# Designing a minibinder against a Ulp1 protease domain

The target is the C-terminal catalytic domain-containing protein of the Ulp1 protease family from Heracleum sosnowskyi, and the sequence used may be just one domain of it. Its site combines an exposed strand edge with a largely hydrophobic helical surface.

Target sequence: MLVANKSKRFILAPYIQDDHWMLLLFCLYESVIYVFDSLRKERKIRLTTPARTAFKLYVPEGGLRNNRKEFLWHHTEVQCPQQEGGTECGFYVMRYMHDIVMLSQKNPNVNWKVGLGSRSYTKKEINEIRELWAKCFTLECL

Starting binder, 92 residues: GDDERRRILERADRKLSRLIQRAQSGRPPSSSLPDSDIAVIFISSRPIPPVTASEVFSFFRGDEFPDPETAKKVMAFFLPVLFLAFYRLLES

Modelled complex:
């Protein structure tokens, strides 16, 4: 089964390209994709064909907003915490996902261009998400 | 003893393999938030190599991998796969 629920408003998609993790947030009602990139720079994001096929199942029957043929991408203008080291992108994506879910539950109209702010996560904040995922792994796998 | 520990790790390996397989399929987790506005799917330009539960657990403990490049690759490559189970913790 490729589609679980047509009523979804958002898709969170962890994405790895060139050994660098990023997070894609698809805003289906707005037909927009936000890229949360902890080492923000100009990059060409290339979705695989299976991913493009899966996303077509979430597009409303009337097509994209304003008769666009493709989603509108926001990348370098998206404010999000930036990593200071070279190896932390996976942890940044983990924390982005947590924070986006929490914000979306509290505020239905978050402006995702600025919603996470630009302050780097502290070591404590990164360790909190590491511990949360270790707990999840323990519950699911041990 | 050692036999019981081995059985626990083998069960964990099977569960982890199912999570990775599900993530690679592009489908939402089966235990996802059905009433949530959010779907989670995984996108990768290449297959996720297998990883054992012992390796994942050592990663979250952080300090015992034999070299930093191996730790970086496993951490950066597999951690978002584990995010697919994340929904269950957010529901609680």
């Amino acid at each position: 089964m490729l589609v679980a629920n047509k009523s979804k408003r958002f898709i969170l998609a962890p994405y790895i390209q060139d050994d660098h993790w990023m997070l894609l947030l698809f805003c289906l009602y707005e037909s927009v994709i936000y890229v949360f990139d902890s080492l923000r720079k100009e990059r060409k994001i290339r979705l695989t064909t299976p991913a493009r096929t899966a996303f077509k199942l979430y597009v409303p029957e009337g097509g994209l907003r304003n008769n666009r043929k493709e989603f509108l991408w926001h990348h370098t203008e998206v404010q999000c915490p930036q990593q200071e080291g070279g190896t932390e992108c996976g942890f940044y994506v983990m924390r982005y996902m947590h924070d986006i879910v929490m914000l979306s539950q509290k505020n239905p109209n978050v402006n995702w261009k600025v919603g996470l702010g630009s302050r780097s996560y502290t070591k404590k904040e990164i360790n909190e998400i590491r511990e949360l995922w270790a707990k999840c792994f323990t519950l699911e796998c041990l | 003893g050692d036999d019981e520990r081995r059985r626990i790790l083998e069960r964990a390996d099977r569960k982890l393999s199912r999570l990775i397989q599900r993530a690679q399929s592009g489908r939402p987790p089966s235990s996802s938030l059905p009433d949530s506005d959010i779907a989670v799917i995984f996108i990768s330009s290449r297959p996720i190599p297998p990883v054992t539960a012992s390796e994942v657990f050592s990663f979250f403990r952080g300090d015992e991998f034999p070299d930093p490049e191996t730790a970086k690759k496993v951490m950066a490559f597999f951690l978002p796969v584990l995010f697919l189970a994340f929904y269950r913790l957010l529901e609680s």

All structures and binding outcomes here are computed by a model, not measured.

The binder has three helices and a strand, which pairs with the target's backbone at Phe10 and Leu12. The helices lie against the target's Met97, Trp133, Phe137 and Cys141. In each round a script changes the parent sequence, the best binder so far, and only an improvement replaces it.

## The strand edge and the helical face

Q: In round 1, is the D37Q, F60Q, G62Q variant predicted to bind the target worse?

A: No, about equally, so the parent sequence stays. Gln37, just before the strand, keeps the backbone hydrogen bonds to the target's Arg9 and Phe10, which need no particular side chain. Gln60 in helix 2 still meets the target's Trp133 and Ala134, and loop residue Gln62 adds a backbone hydrogen bond to its Arg130.

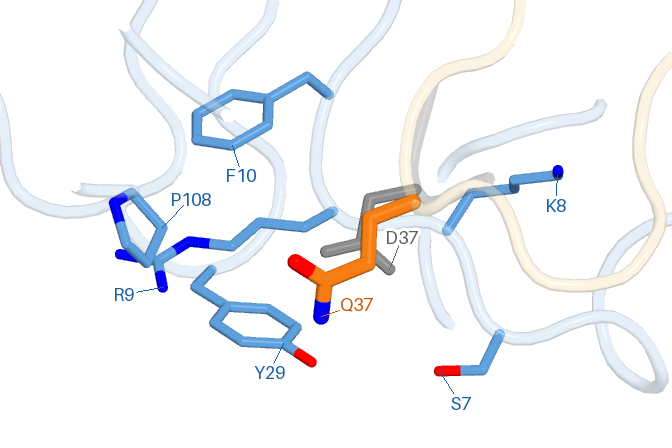
D37Q near the target's Lys8, Arg9 and Phe10, with the old side chain gray, the new one orange and target residues blue. Dashes in these pictures mark polar contacts in a single prediction; the text counts only contacts that most of the models share.

Q: Round 2's statement: F60Y would impair predicted recognition of the target. True?

A: Not true; it stays steady, and the change is dropped. This helix 2 residue keeps the target's Ala134 but loses Trp133, suggesting that contact is dispensable here.

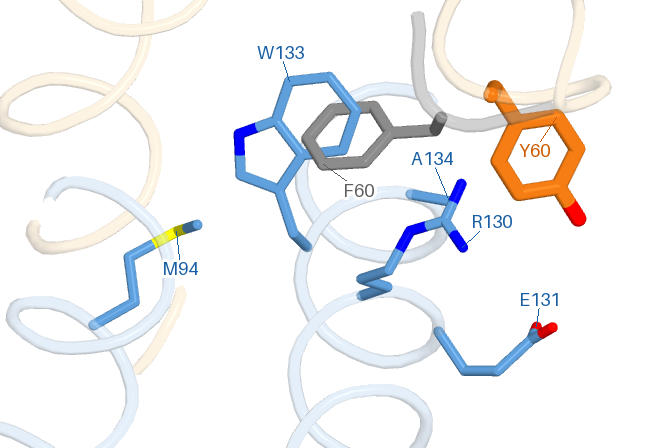
F60Y beside the target's Trp133 and Ala134.

Q: In round 3, what is the predicted effect of K72R on binding?

A: Neutral, so it is not kept. The helix 3 position stays positively charged, and neither side chain holds a steady target contact.

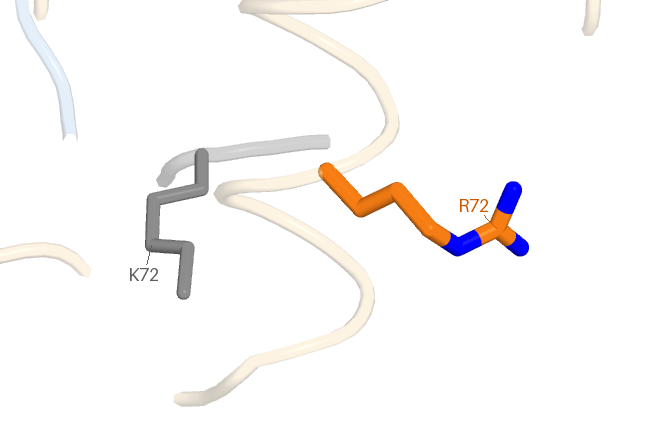
K72R, with the old binder laid onto the new pose and no target residue close enough to draw.

Q: For round 4, tell me if K15R, L82M and L84F compromise predicted binding.

A: No, it is intact, and the parent sequence stands. Arg15 in helix 1 stays against the target's Cys141 and adds a hydrogen bond to the Leu142 backbone. In helix 3, flexible Met82 reaches the target's Met94 as well as Trp133, while position 84 remains out of contact.

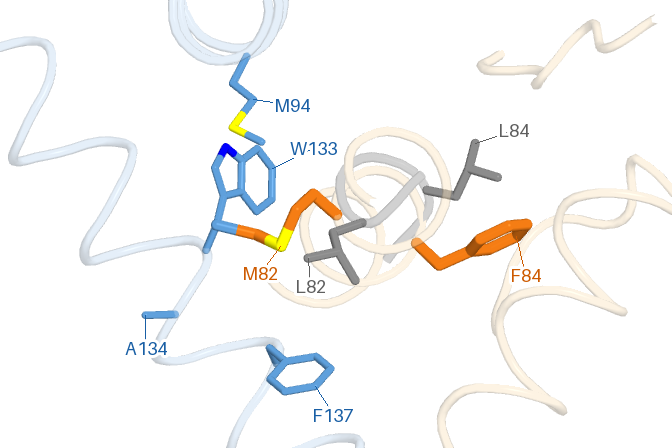
L82M and L84F, with the target's Met94, Trp133 and Phe137.

Q: Is round 5's A53G, F60S, A85N variant expected to bind worse?

A: No, about equally, and it is set aside. In helix 2, Gly53 only grazes the target's Phe137, and Ser60 gives up Trp133. In helix 3, Asn85 hydrogen-bonds to the target's Glu140, where alanine made little contact. The pose shifts, and gains may offset losses.

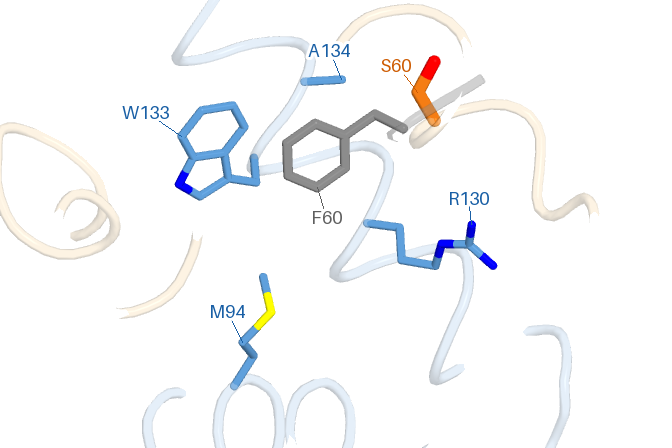
F60S near the target's Trp133 and Ala134.

Q: Round 6's statement: A39D, F59D and F86Y would impair predicted recognition. True?

A: Not true; it holds steady, and none is kept. Asp39 preserves the strand pairing and adds a hydrogen bond to the target's Tyr58. Asp59 in helix 2 retains the backbone bond to the target's Arg130, while Tyr86 in helix 3 loses its Met97.

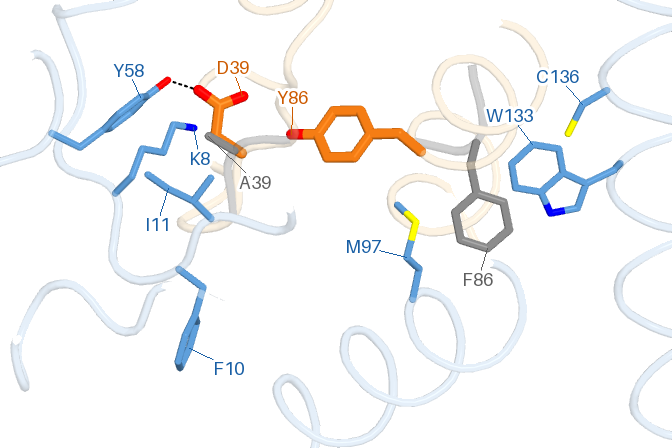
A39D and F86Y, with the target's Lys8, Tyr58 and Met97.

Q: In round 7, what is the modelled effect of A39Q and A85I on binding?

A: Neutral, leaving the parent sequence in place. Gln39 repeats alanine's strand contacts. The larger Ile85 in helix 3 reaches the target's Cys136, Phe137 and Glu140, but more contact brings no evident benefit.

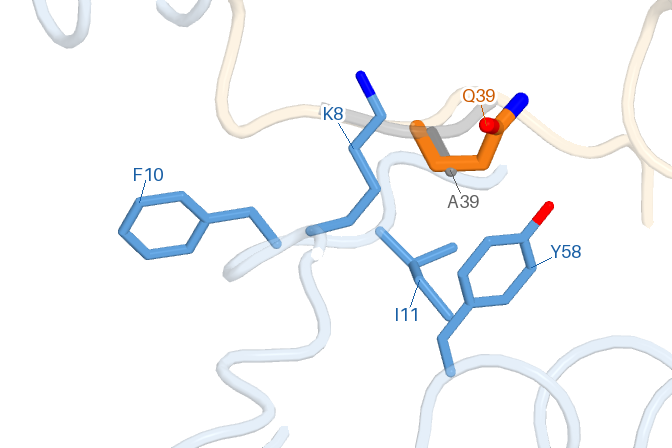
A39Q beside the target's Lys8, Phe10 and Tyr58.

## Around the target's Phe137 and Leu12

Q: For round 8, tell me if L16V and F57L compromise predicted binding.

A: They don't; they strengthen it, and both enter the parent sequence. Val16 in helix 1 and Leu57 in helix 2 still rest on the target's Phe137. Smaller side chains may let the helices settle better, since the binder's Lys72, Met75 and Leu79 gain contacts. Neither change can be credited alone.

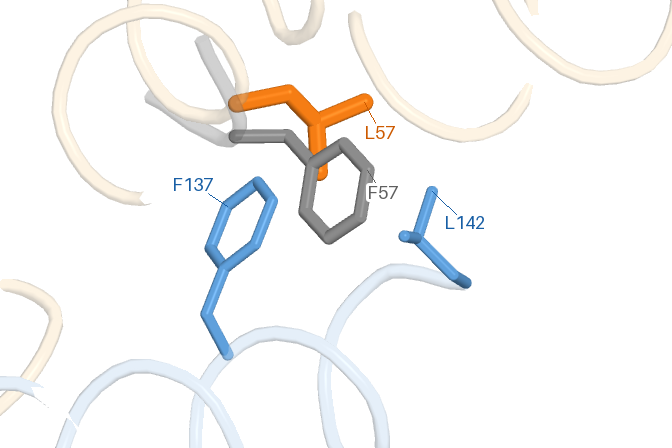
F57L beside the target's Phe137 and Leu142.

Q: Is round 9's K15A, F86L variant predicted to bind worse?

A: Yes, worse, and it is discarded. In the parent sequence, Lys15 in helix 1 touches the target's Cys141, and Phe86 in helix 3 meets its His98, Leu132 and Trp133. Shrinking both may remove needed support, but the variant cannot be placed reliably, so its contacts are unknown.

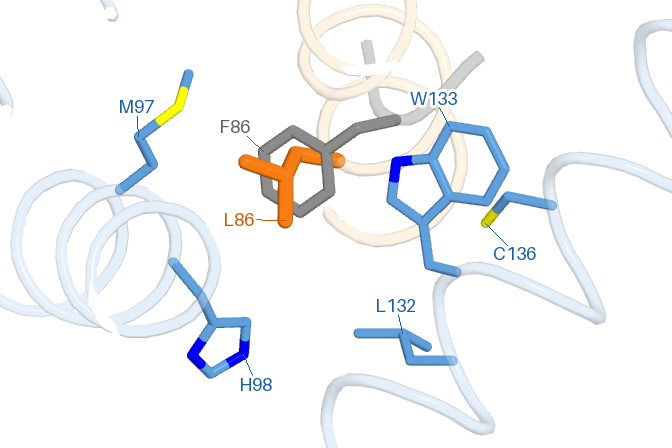
F86L with the target's His98, Leu132 and Trp133.

Q: Round 10's statement: V40A would impair predicted recognition. True?

A: Not true; it improves, and the change is carried forward. Strand residue Val40 leans on the target's Leu12, which alanine only brushes. Meanwhile the binder's Ala53 and Phe77 pick up the target's Phe137, and Leu79 picks up Trp133. Less bulk here may let the helices seat better.

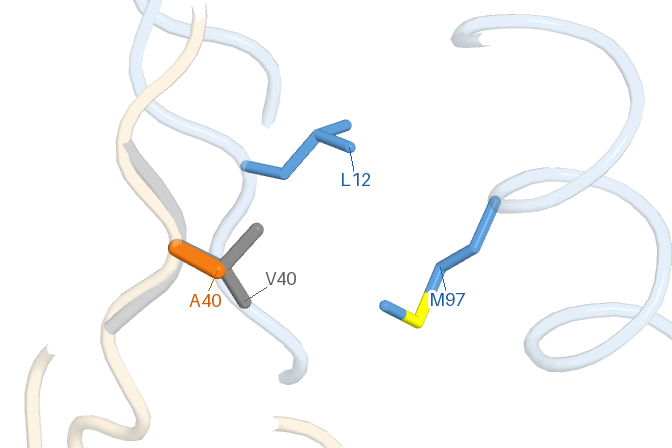
V40A near the target's Leu12 and Met97.

## Helix 3 and the neighboring loops

Q: In round 11, what is the predicted effect of K72I on binding?

A: Negative, so Lys72 stays. This helix 3 lysine hardly reaches the target's Asp19, whereas isoleucine contacts Ile16, Asp19 and Trp21. The added contacts do not explain the loss. Since arginine is tolerated, a positive charge may suit this acidic neighborhood better than a hydrocarbon.

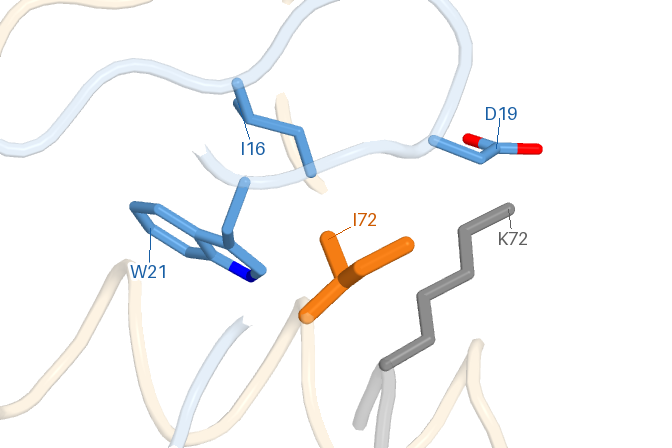
K72I by the target's Ile16, Asp19 and Trp21, with the old binder laid onto the new pose.

Q: For round 12, tell me if S32F and F65Y compromise predicted binding.

A: Yes, it is compromised, and both loop changes are dropped. Phe32 loses serine's contact with the target's Lys8. Tyr65 keeps the target's Phe91 but loses Ile126, perhaps because a hydroxyl suits that hydrophobic spot poorly. Either could be responsible.

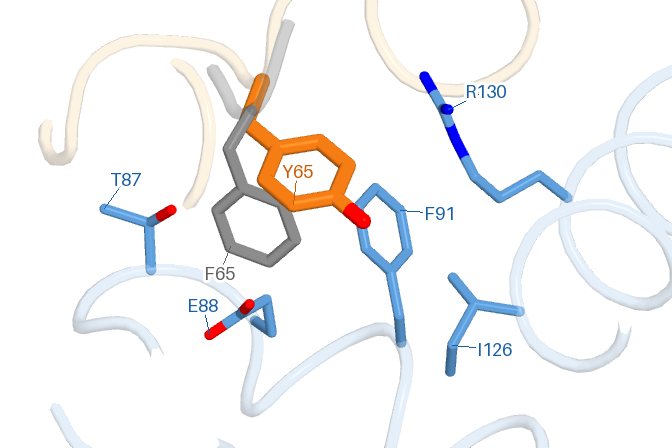
F65Y near the target's Phe91 and Ile126, with the old binder laid onto the new pose.

Q: Is round 13's L79F, R88F variant expected to bind worse?

A: No, better, and it becomes the parent sequence. Both changes lie in helix 3. Phe79 keeps the target's Trp21 and Val93 and trades Trp133 for Pro14 and Met94, plausibly filling a hydrophobic hollow. Position 88 has no steady target contact before or after, so Phe79 is the likelier cause, though it is not tested alone.

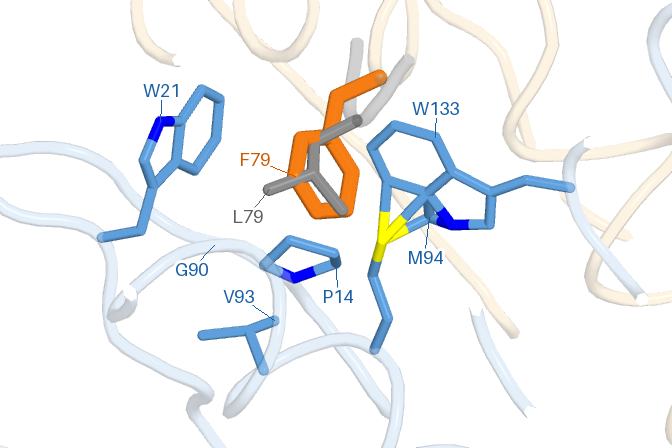
L79F among the target's Pro14, Trp21, Val93 and Met94.

Q: Round 14's statement: A85F would impair predicted recognition. True?

A: Not true; it stays level, and Ala85 remains. The ring loses alanine's contact with the target's Glu140. Together with the asparagine and isoleucine variants, this suggests a permissive spot on helix 3.

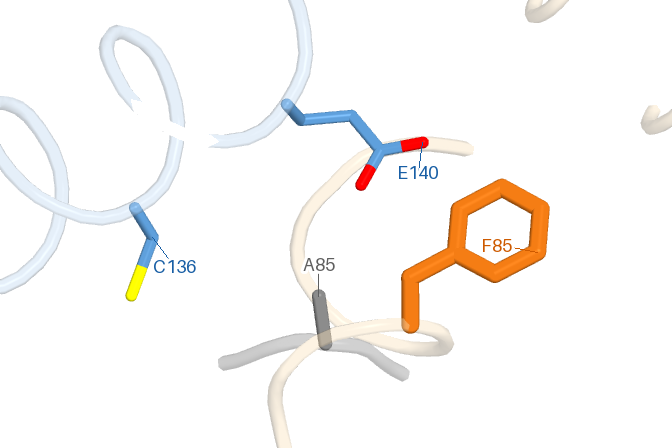
A85F near the target's Cys136 and Glu140.

Q: In round 15, what is the modelled effect of A39I and F79Y on binding?

A: Strongly negative, and the variant is discarded. Ile39 keeps the strand pairing and the target's Tyr58, and adds Lys8. Tyr79 in helix 3 holds the target's Trp21 but loses Pro14, Val93 and Met94, and the pose shifts. Burying a hydroxyl among nonpolar groups is a plausible cost.

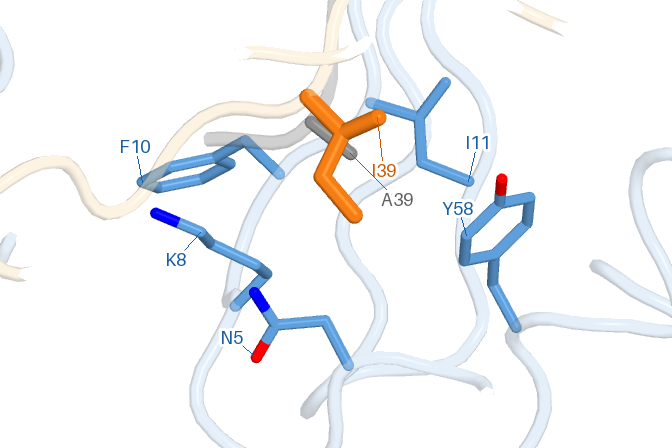
A39I by the target's Lys8, Phe10 and Tyr58.

Q: For round 16, tell me if F77M and F83Y compromise predicted binding.

A: Yes, they do, and neither helix 3 change is kept. Met77 loses a faint contact with the target's Phe137, Tyr83 loses its Pro14 and Met97, and the binder moves. Again a hydroxyl may be unwelcome, but the two effects cannot be separated.

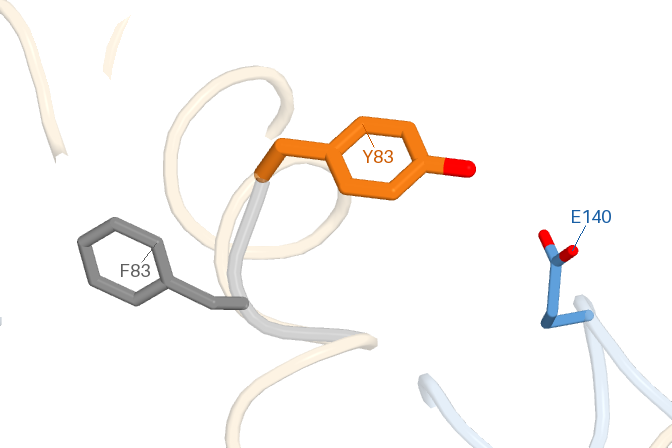
F83Y with the target's Glu140, the old binder laid onto the new pose.

## The strand and its surroundings

Q: Is round 17's A39I, S45Q, F59L variant predicted to bind worse?

A: No, better, and all three join the parent sequence. Strand residue Ile39 again adds the target's Lys8. Loop residue Gln45 spans a gap that serine does not, hydrogen-bonding to the target's Tyr15 and Ile16 backbone. Leu59 in helix 2 keeps the target's Arg130 and Trp133 but loses Phe91. The credit cannot be divided, though Ile39's presence here points to F79Y as the problem in round 15.

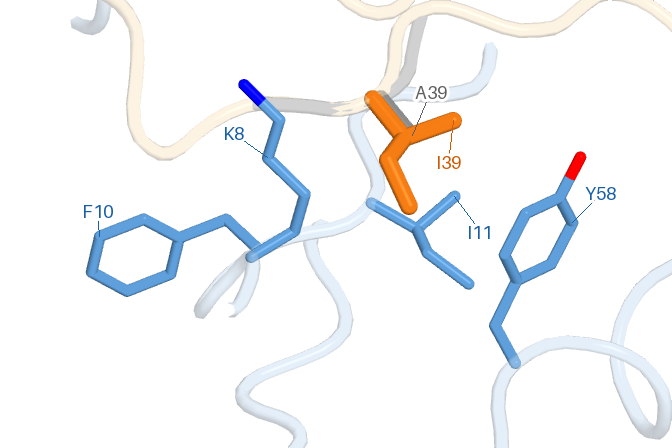
A39I against the target's Lys8, Phe10 and Tyr58.

Q: Round 18's statement: Y87R would impair predicted recognition. True?

A: True, severely, so Tyr87 stays. Its ring in helix 3 covers the target's Met97 and Val101, while arginine finds no steady contact. A charged side chain is probably a poor cover for this hydrophobic patch.

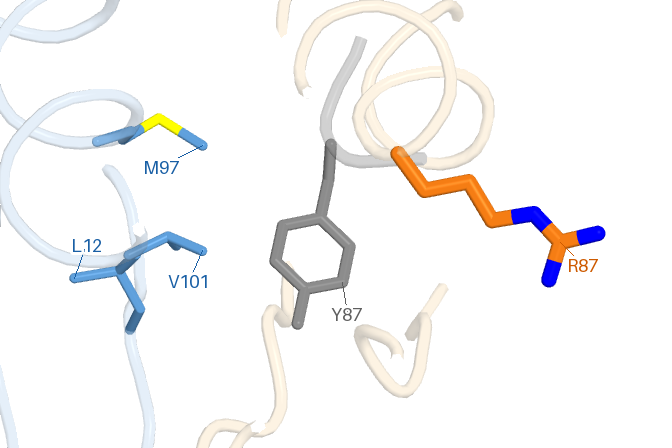
Y87R near the target's Leu12, Met97 and Val101.

Q: In round 19, what is the predicted effect of P28Y on binding?

A: Negative, and Pro28 remains. Tyrosine reaches the target's Pro50 and Ala54, where this loop proline has no steady contact, but the binder's Leu59 and Val74 lose the target's Trp133. Proline's rigidity may help hold the fold in position.

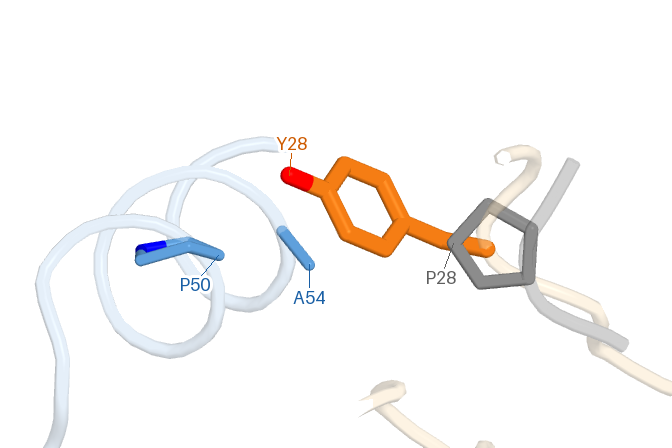
P28Y beside the target's Pro50 and Ala54.

## The whole interface

The best design comes from round 17 and carries L16V, A39I, V40A, S45Q, F57L, F59L, L79F and R88F. It is predicted to bind far better than the start, with a confidently modelled interface.

Final sequence: GDDERRRILERADRKVSRLIQRAQSGRPPSSSLPDSDIIAIFISQRPIPPVTASEVLSLFRGDEFPDPETAKKVMAFFFPVLFLAFYFLLES

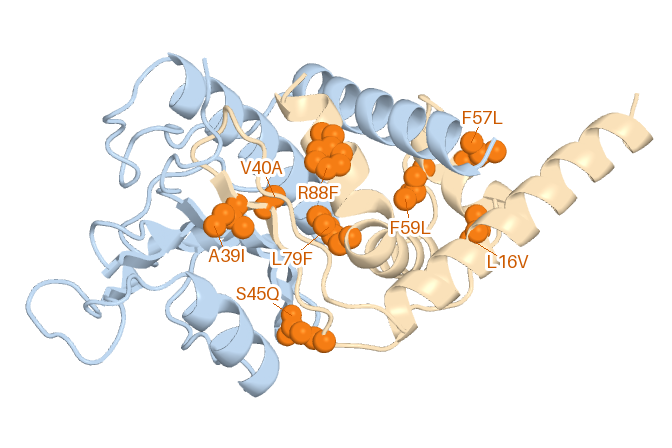
The final complex, with the target pale blue, the binder pale orange and the changed side chains as orange spheres.

The predictions favor a binder strand paired with the target's Phe10 and Leu12, with a small residue at binder position 40 and some freedom at 39. Beside it, the favored design has Gln45 hydrogen-bonding to the target's Tyr15 and Ile16, and Arg46 and Lys72 forming salt bridges with its Asp19.

Helix 3 supplies the aromatic center: Phe79 against the target's Pro14, Trp21, Val93 and Met94, Phe83 and Phe86 around its Met97, and Tyr87 over Met97 and Val101. Modest aliphatic side chains at binder positions 16 and 57 appear to suit the target's Phe137, while positions 60 and 85 tolerate variety.

The predictions argue against arginine at binder position 87, isoleucine at 72 and tyrosine at 28. Tyrosine at 65, 79 or 83, and shrinking 15 and 86 together, are also suspect, though each substitution is tested only alongside another. Extra contacts alone are a poor guide to predicted binding.